The target is a BsuPI-related putative proteinase inhibitor from Alkaliphilus.

Target sequence: MKLVGGYEKESNGIEINFQLENMLNNSVSLTFPSGQQYEIYIVNDGGEEVYRYSEDRFFTMAMMMKQLEPGERLSWKEVWNYTNKAGQKLTNGQYKVYVELKAMADDPGIVSRSNLQLTLELNI

Starting antibody Fv, heavy chain (H:) and light chain (L:), each numbered sequentially: VH: QVQLQESGPGLVKPSQTLSLTCTVSGGSISAGNLWWSWIRQPPGKGLEWIGVIIIDLATNYSPSLKSRVSISWDTSKNQFSLKLSSVTPADTAVYYCARSRLLLGHLAIDYWGQGTMVTVSS VL: QSALTQPPSVSGTPGQSVTISCAGANNDIGDGFSVSWYQQLPGTAPKLMIYKVSNRPSGIPDRFSGSKSGNTASLTISGLQAEDEADYYCASWDKNGQIVFGTGTKLTVL

The verdicts below come from computed interface scores on modelled structures, not from measured affinities.

## H:Leu57→Tyr

What happens when the leucine at position 57, in CDR-H2, becomes a tyrosine?

The mutation outperforms the starting design in silico, by a plain margin, and becomes the current lead. H:Leu57 packs against the target's Lys102 and Met104. H:Tyr57 keeps both and adds Pro33, Ala103 and Arg113, while its side chain hydrogen-bonds to the backbone of Ala103. H:Ala58 loses its packing on Pro33. A likely reason is that tyrosine brings both a broad aromatic ring and a polar hydroxyl, where leucine has only a smaller greasy side chain.

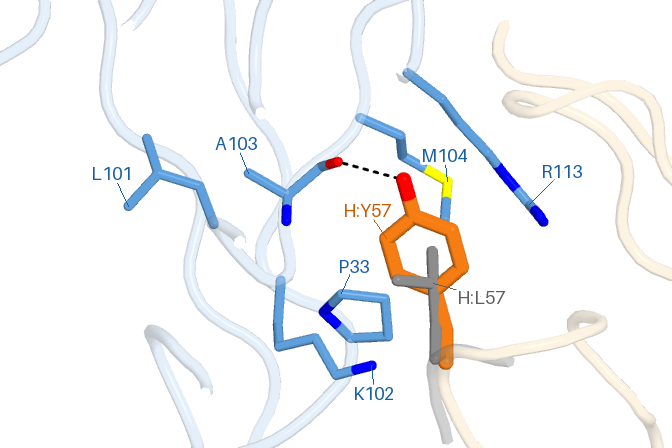
H:Leu57→Tyr, with the old side chain in gray, the new one in orange and the target's Pro33, Lys102, Ala103, Met104 and Arg113 among the residues in blue. The close-ups each come from a single predicted structure, whose polar contacts are dashed; only those that persist from model to model count as bonds in the text.

## H:Gly105→Lys

Can the glycine at position 105, in CDR-H3, give way to a lysine?

This design is strongly disfavored by the calculation, and the current lead stays. H:Gly105 has no side chain to offer; its backbone hydrogen-bonds to the target's Asp106. With lysine there, the model no longer places the residue with confidence. Opposite charges should attract lysine to Asp106, so charge doesn't look like the problem; the sheer bulk of a side chain at this spot may be.

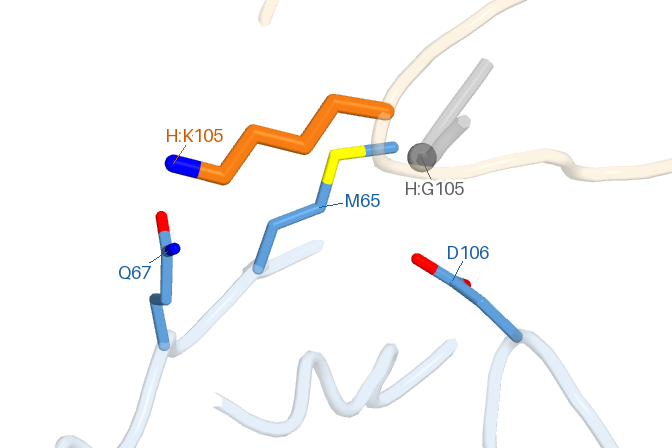
H:Gly105→Lys, shown with the target's Met65, Gln67 and Asp106.

## H:Asn33→Trp

How does a tryptophan fare in place of the asparagine at position 33, in CDR-H1?

It is predicted to stabilize the complex, a plain gain, and it joins H:Tyr57 in the current lead. The side chain of H:Asn33 hydrogen-bonds to the backbone of the target's Asp106 and packs on Pro108. H:Trp33 gives up that hydrogen bond but covers Met104, Ala105, Pro108, Ser112 and Arg113. Nearby, H:Leu102 gains packing on Ala105, while H:Tyr57 loses Arg113 and L:Trp93 loses Met63. The large aromatic surface probably more than repays the lost polar contact.

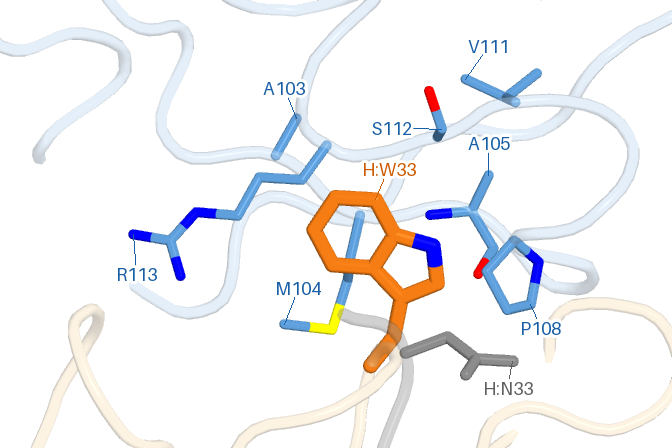
H:Asn33→Trp, shown with the target's Ala103, Met104, Ala105, Pro108, Val111, Ser112 and Arg113.

## H:Leu104→Ser

Does it matter if the leucine at position 104, in CDR-H3, is exchanged for a serine?

By the calculation, hardly at all: the two designs come out about level, and the current lead is kept. H:Leu104 meets the target through its backbone, which hydrogen-bonds to Asp106. In the serine version that bond is gone and only a faint contact with Asp106 remains. Since the score hardly moves, neither the greasy side chain nor this one bond seems decisive here.

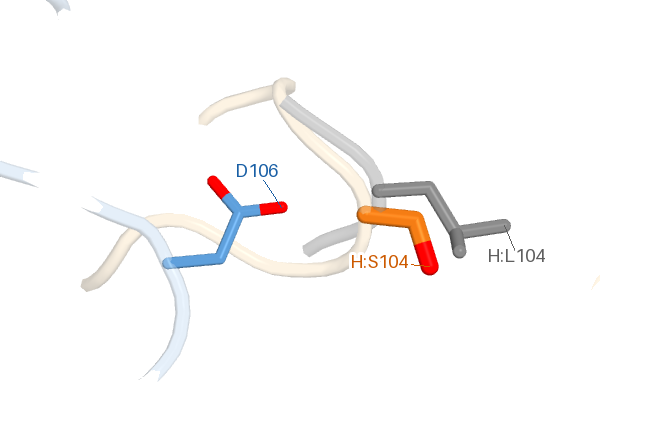
H:Leu104→Ser, shown with the target's Asp106.

## H:Ala58→His

What does a histidine do where CDR-H2 has an alanine, at position 58?

It is expected to enhance affinity by a large margin, and it enters the current lead beside H:Tyr57 and H:Trp33. H:Ala58 makes only a marginal contact with the target's Met61, whereas H:His58 packs firmly on both Pro33 and Met61. There is a price: H:Ile54 loses its packing on Pro33, and H:Tyr57 its packing on Ala103. Alanine is probably too small to fill this space, which the larger aromatic ring of histidine can reach across.

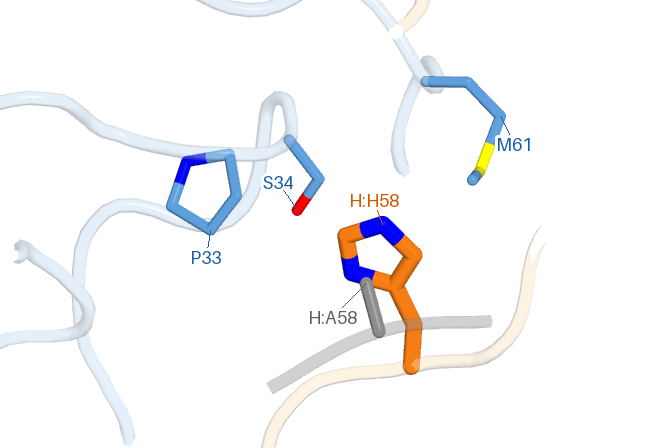
H:Ala58→His, shown with the target's Pro33, Ser34 and Met61.

## H:Tyr57→Trp

Would a still larger aromatic, tryptophan, serve position 57 as well as tyrosine does?

The tryptophan design underperforms the current lead in silico, so tyrosine stays. H:Trp57 packs on the target's Pro33, Lys102, Ala103 and Met104, but the side-chain hydrogen bond that H:Tyr57 makes to the backbone of Ala103 disappears. H:Asp56 also loses its backbone hydrogen bond to Lys102 and its salt bridge with Arg113, though H:Ile54 regains Pro33. It seems that extra aromatic surface doesn't make up for the lost polar contacts.

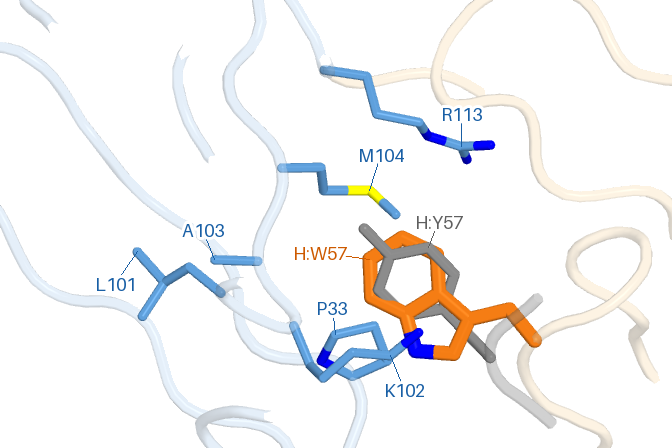
H:Tyr57→Trp, shown with the target's Pro33, Leu101, Lys102, Ala103, Met104 and Arg113.

## H:Ile54→Val

Is the isoleucine at position 54, in CDR-H2, interchangeable with the slightly smaller valine?

A predicted loss of plain size says otherwise, and the current lead is unchanged. H:Ile54 only grazes the target's Pro33 and Met104, while H:Val54 packs more definitely on Met104. On contacts alone the valine looks no poorer, so they don't explain the result.

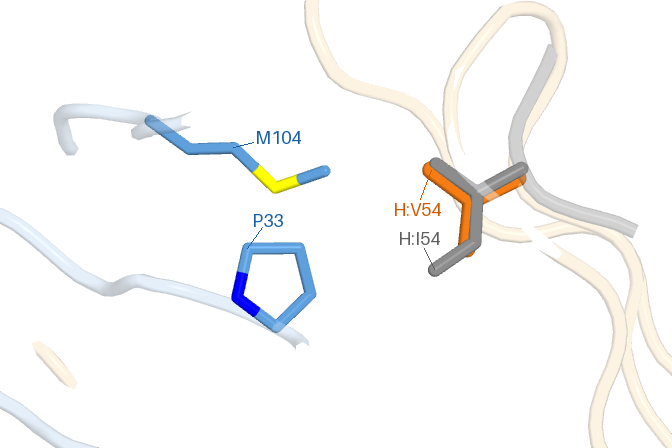
H:Ile54→Val, shown with the target's Pro33 and Met104.

## H:Leu107→Phe

What if the leucine at position 107, in CDR-H3, is turned into a phenylalanine?

The calculation disfavors this mutation, and the current lead holds. H:Leu107 has a slight contact with the target's Met63, and H:Phe107 packs on it properly. Meanwhile the backbone hydrogen bond from H:Leu104 to Asp106 is lost. That loss alone is a weak explanation, because H:Leu104→Ser shows the same one at no clear cost; perhaps the larger ring is awkward to fit within the loop.

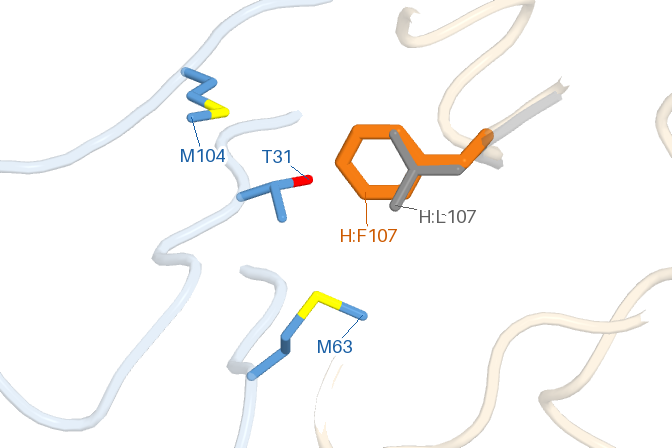
H:Leu107→Phe, shown with the target's Thr31, Met63 and Met104.

## H:Arg101→Asp

How does the complex respond when the arginine at position 101, in CDR-H3, is replaced by an aspartate?

The design is predicted to destabilize the complex severely, and the current lead remains. The side chain of H:Arg101 hydrogen-bonds to the backbone of the target's Asp106. For H:Asp101 the model finds no placement it can trust. The swap removes a positive charge and sets a negative one near acidic Asp106, which plausibly repels it.

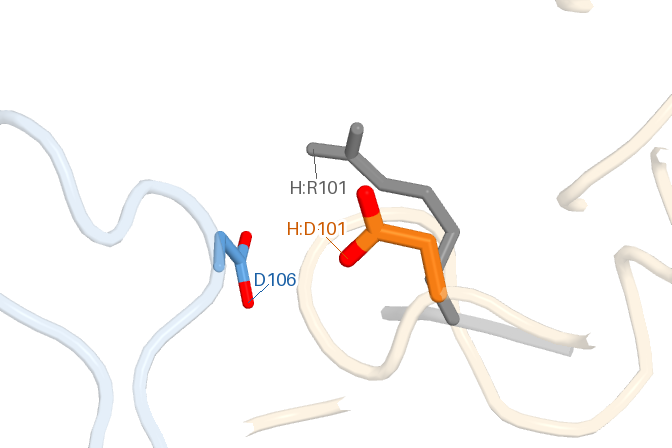
H:Arg101→Asp, with the variant laid onto the earlier design's pose beside the target's Asp106.

## L:Gly97→Tyr

Can the light chain take a tyrosine instead of the glycine at position 97, in CDR-L3?

Affinity is expected to fall sharply, so the glycine stays in the current lead. L:Gly97 touches the target's Met63 only lightly. With L:Tyr97 the modelled placement becomes unreliable. A plausible cause is crowding, since a large ring now occupies a place where there was no side chain.

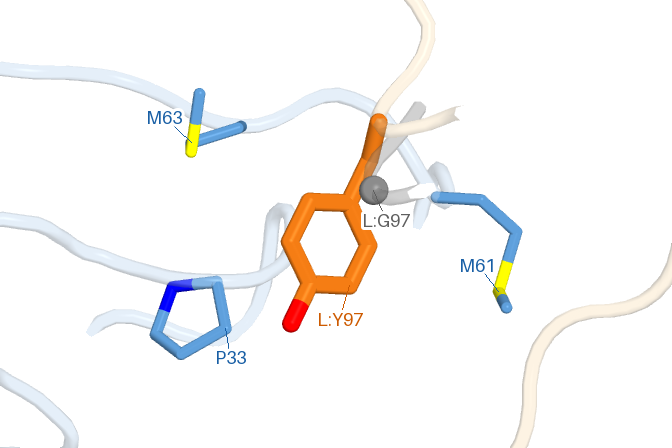
L:Gly97→Tyr, shown with the target's Pro33, Met61 and Met63.

## H:Trp33→Asn

With tyrosine at 57 and histidine at 58 in place, does position 33 still need its tryptophan, or will the original asparagine do?

Going back to asparagine underperforms the current lead by a wide margin, and the tryptophan is kept. H:Trp33 now packs on the target's Met104, Ala105, Pro108, Val111, Ser112, Arg113 and Leu116, and its side chain hydrogen-bonds to the backbone of Ala103. H:Asn33 retains only Pro108, although H:Ile54 gains Pro33. A small polar side chain probably can't cover so wide a surface.

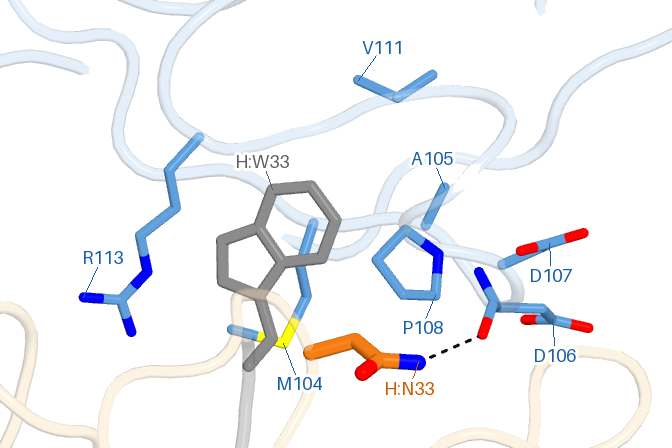
H:Trp33→Asn, shown with the target's Met104, Ala105, Asp106, Asp107, Pro108, Val111 and Arg113.

## H:Thr59→Gly

What follows from trimming the threonine at position 59, in CDR-H2, to a glycine?

The result is a predicted loss, plain but not drastic, and the current lead stands. Before and after, the residue makes only a faint contact with the target's Met61. Nothing in the contacts accounts for the drop.

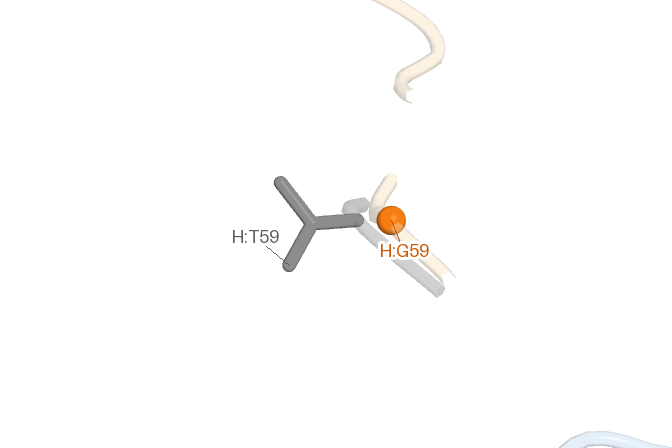
H:Thr59→Gly, with no target residue close enough to be drawn.

## H:Gly105→Val

If lysine is a poor fit at position 105, is a smaller, uncharged valine any easier to accommodate?

No: this design too is heavily disfavored by the calculation, and the current lead keeps its glycine. The backbone hydrogen bond from H:Gly105 to the target's Asp106 is again what is at stake, and again the model can't settle on a placement. Lysine and valine differ in charge and length, so what they share, a side chain where glycine has none, is the likelier obstacle.

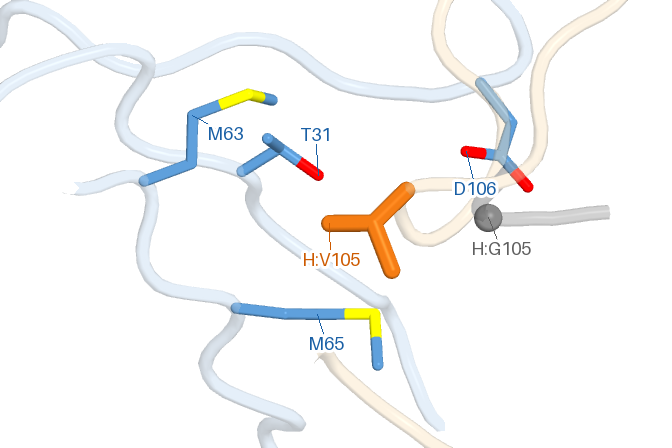
H:Gly105→Val, with the variant laid onto the earlier design's pose beside the target's Thr31, Met63, Met65 and Asp106.

## H:Asp56→Arg

What does reversing the charge at position 56, in CDR-H2, from aspartate to arginine do?

It is expected to reduce affinity, and the current lead is retained. H:Asp56 forms a salt bridge with the target's Arg113, and its backbone hydrogen-bonds to Lys102. H:Arg56 holds no lasting contact. H:Tyr57 also loses Pro33, Met104 and its hydrogen bond to the backbone of Ala103. In partial return, H:Trp33 gains packing on Asp107 and a side-chain hydrogen bond to the backbone of Val111, and H:Ile54 packs on Pro33. A positive charge facing Lys102 and Arg113 is probably repelled.

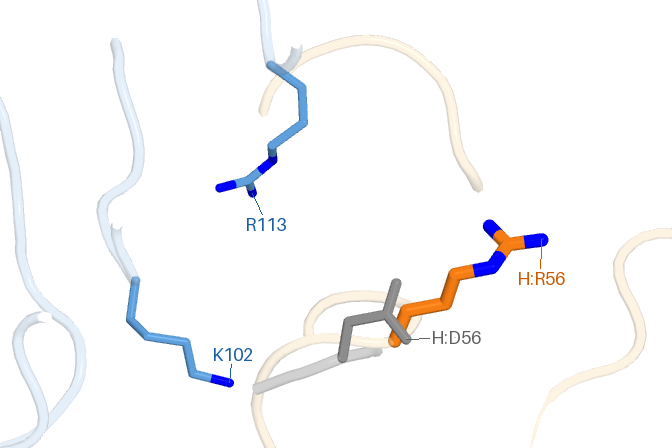
H:Asp56→Arg, shown with the target's Lys102 and Arg113.

## H:Tyr57→Leu

Now that its neighbors have changed, could position 57 return to leucine?

The return is predicted to destabilize the complex by a large margin, so tyrosine remains in the current lead. H:Leu57 still packs on the target's Pro33 and Lys102, but loses Met104 and the hydrogen bond to the backbone of Ala103. Around it, H:Trp35 loses Pro33, H:Asp56 its salt bridge with Arg113 and H:His58 its packing on Met61; H:Ile54 gains Pro33. Leucine has neither the ring nor the hydroxyl, which probably explains much of the drop.

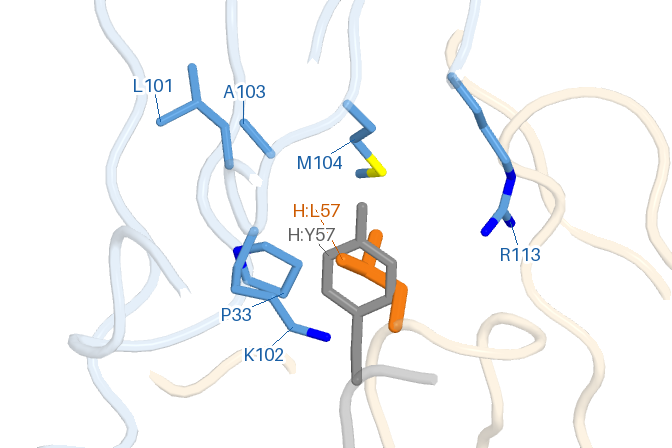
H:Tyr57→Leu, shown with the target's Pro33, Leu101, Lys102, Ala103, Met104 and Arg113.

## H:Ile54→Leu

Does leucine, equal in size to isoleucine and just as greasy, work at position 54?

It underperforms in silico, and badly; the current lead keeps its isoleucine. The light touches of H:Ile54 on the target's Pro33 and Met104 give way to a placement the model can't vouch for. Size and polarity are matched, so they offer no reason, and the slight original contacts don't explain so large a loss.

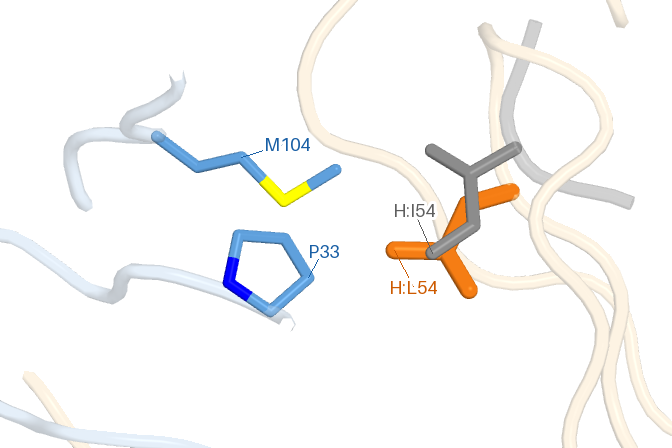
H:Ile54→Leu, shown with the target's Pro33 and Met104.

## H:Arg101→Tyr

Might a neutral tyrosine replace the arginine at position 101?

This mutation brings a large predicted loss, and the current lead is left as it is. The hydrogen bond from the side chain of H:Arg101 to the backbone of the target's Asp106 has no dependable successor, as H:Tyr101 is not placed with confidence. Like aspartate, tyrosine lacks arginine's positive charge, which may be what suits this acidic spot.

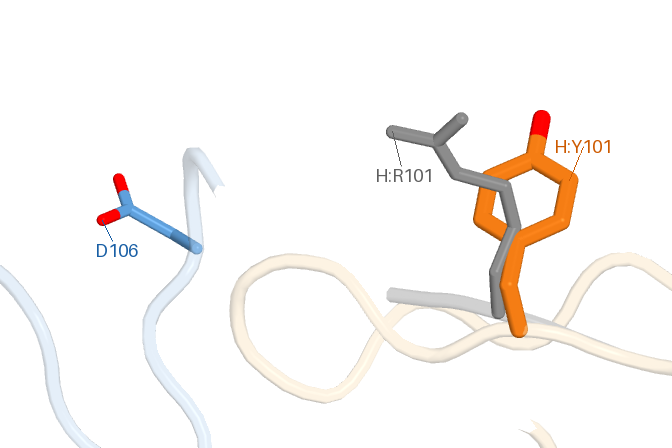
H:Arg101→Tyr, shown with the target's Asp106.

## The final design

Which design comes out best?

The one carrying H:Asn33→Trp, H:Leu57→Tyr and H:Ala58→His, which is predicted to be far better than the start.

Final sequence: VH: QVQLQESGPGLVKPSQTLSLTCTVSGGSISAGWLWWSWIRQPPGKGLEWIGVIIIDYHTNYSPSLKSRVSISWDTSKNQFSLKLSSVTPADTAVYYCARSRLLLGHLAIDYWGQGTMVTVSS VL: QSALTQPPSVSGTPGQSVTISCAGANNDIGDGFSVSWYQQLPGTAPKLMIYKVSNRPSGIPDRFSGSKSGNTASLTISGLQAEDEADYYCASWDKNGQIVFGTGTKLTVL

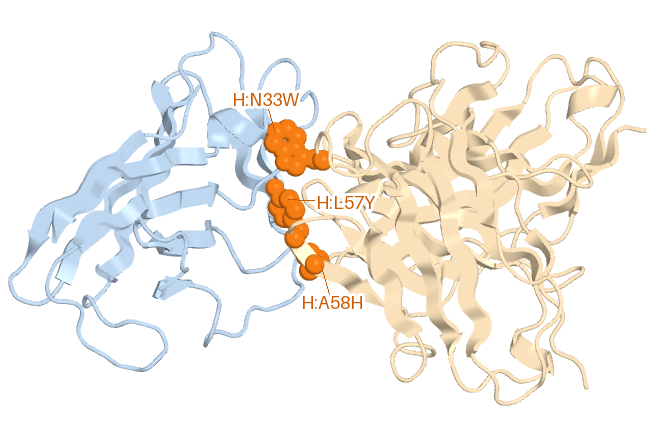
The whole final complex, with the target in pale blue, the binder in pale orange and the side chains that differ from the start as orange spheres.

## What the target asks for

What, then, do the predictions favor in a binder for this target?

They favor a broad aromatic at H:33, where tryptophan spans Met104 to Leu116 and asparagine falls short in both directions of the swap. At H:57 they favor an aromatic that can also hydrogen-bond to the backbone of Ala103: tyrosine scores above both leucine and tryptophan. At H:58, histidine filling the space by Pro33 and Met61 is preferred to alanine, the only alternative tried.

Charge matters at the edges. An acidic residue at H:56 suits Lys102 and Arg113, and arginine at H:101 suits the region of Asp106; the substitutes tried at each score worse.

Glycine is best left alone at H:105, where two different side chains fail in the model, and probably at L:97, where only tyrosine is tested. Isoleucine at H:54, threonine at H:59 and leucine at H:107 are also worth keeping, though the contacts don't make clear why. H:104 looks more forgiving, since serine there scores about the same.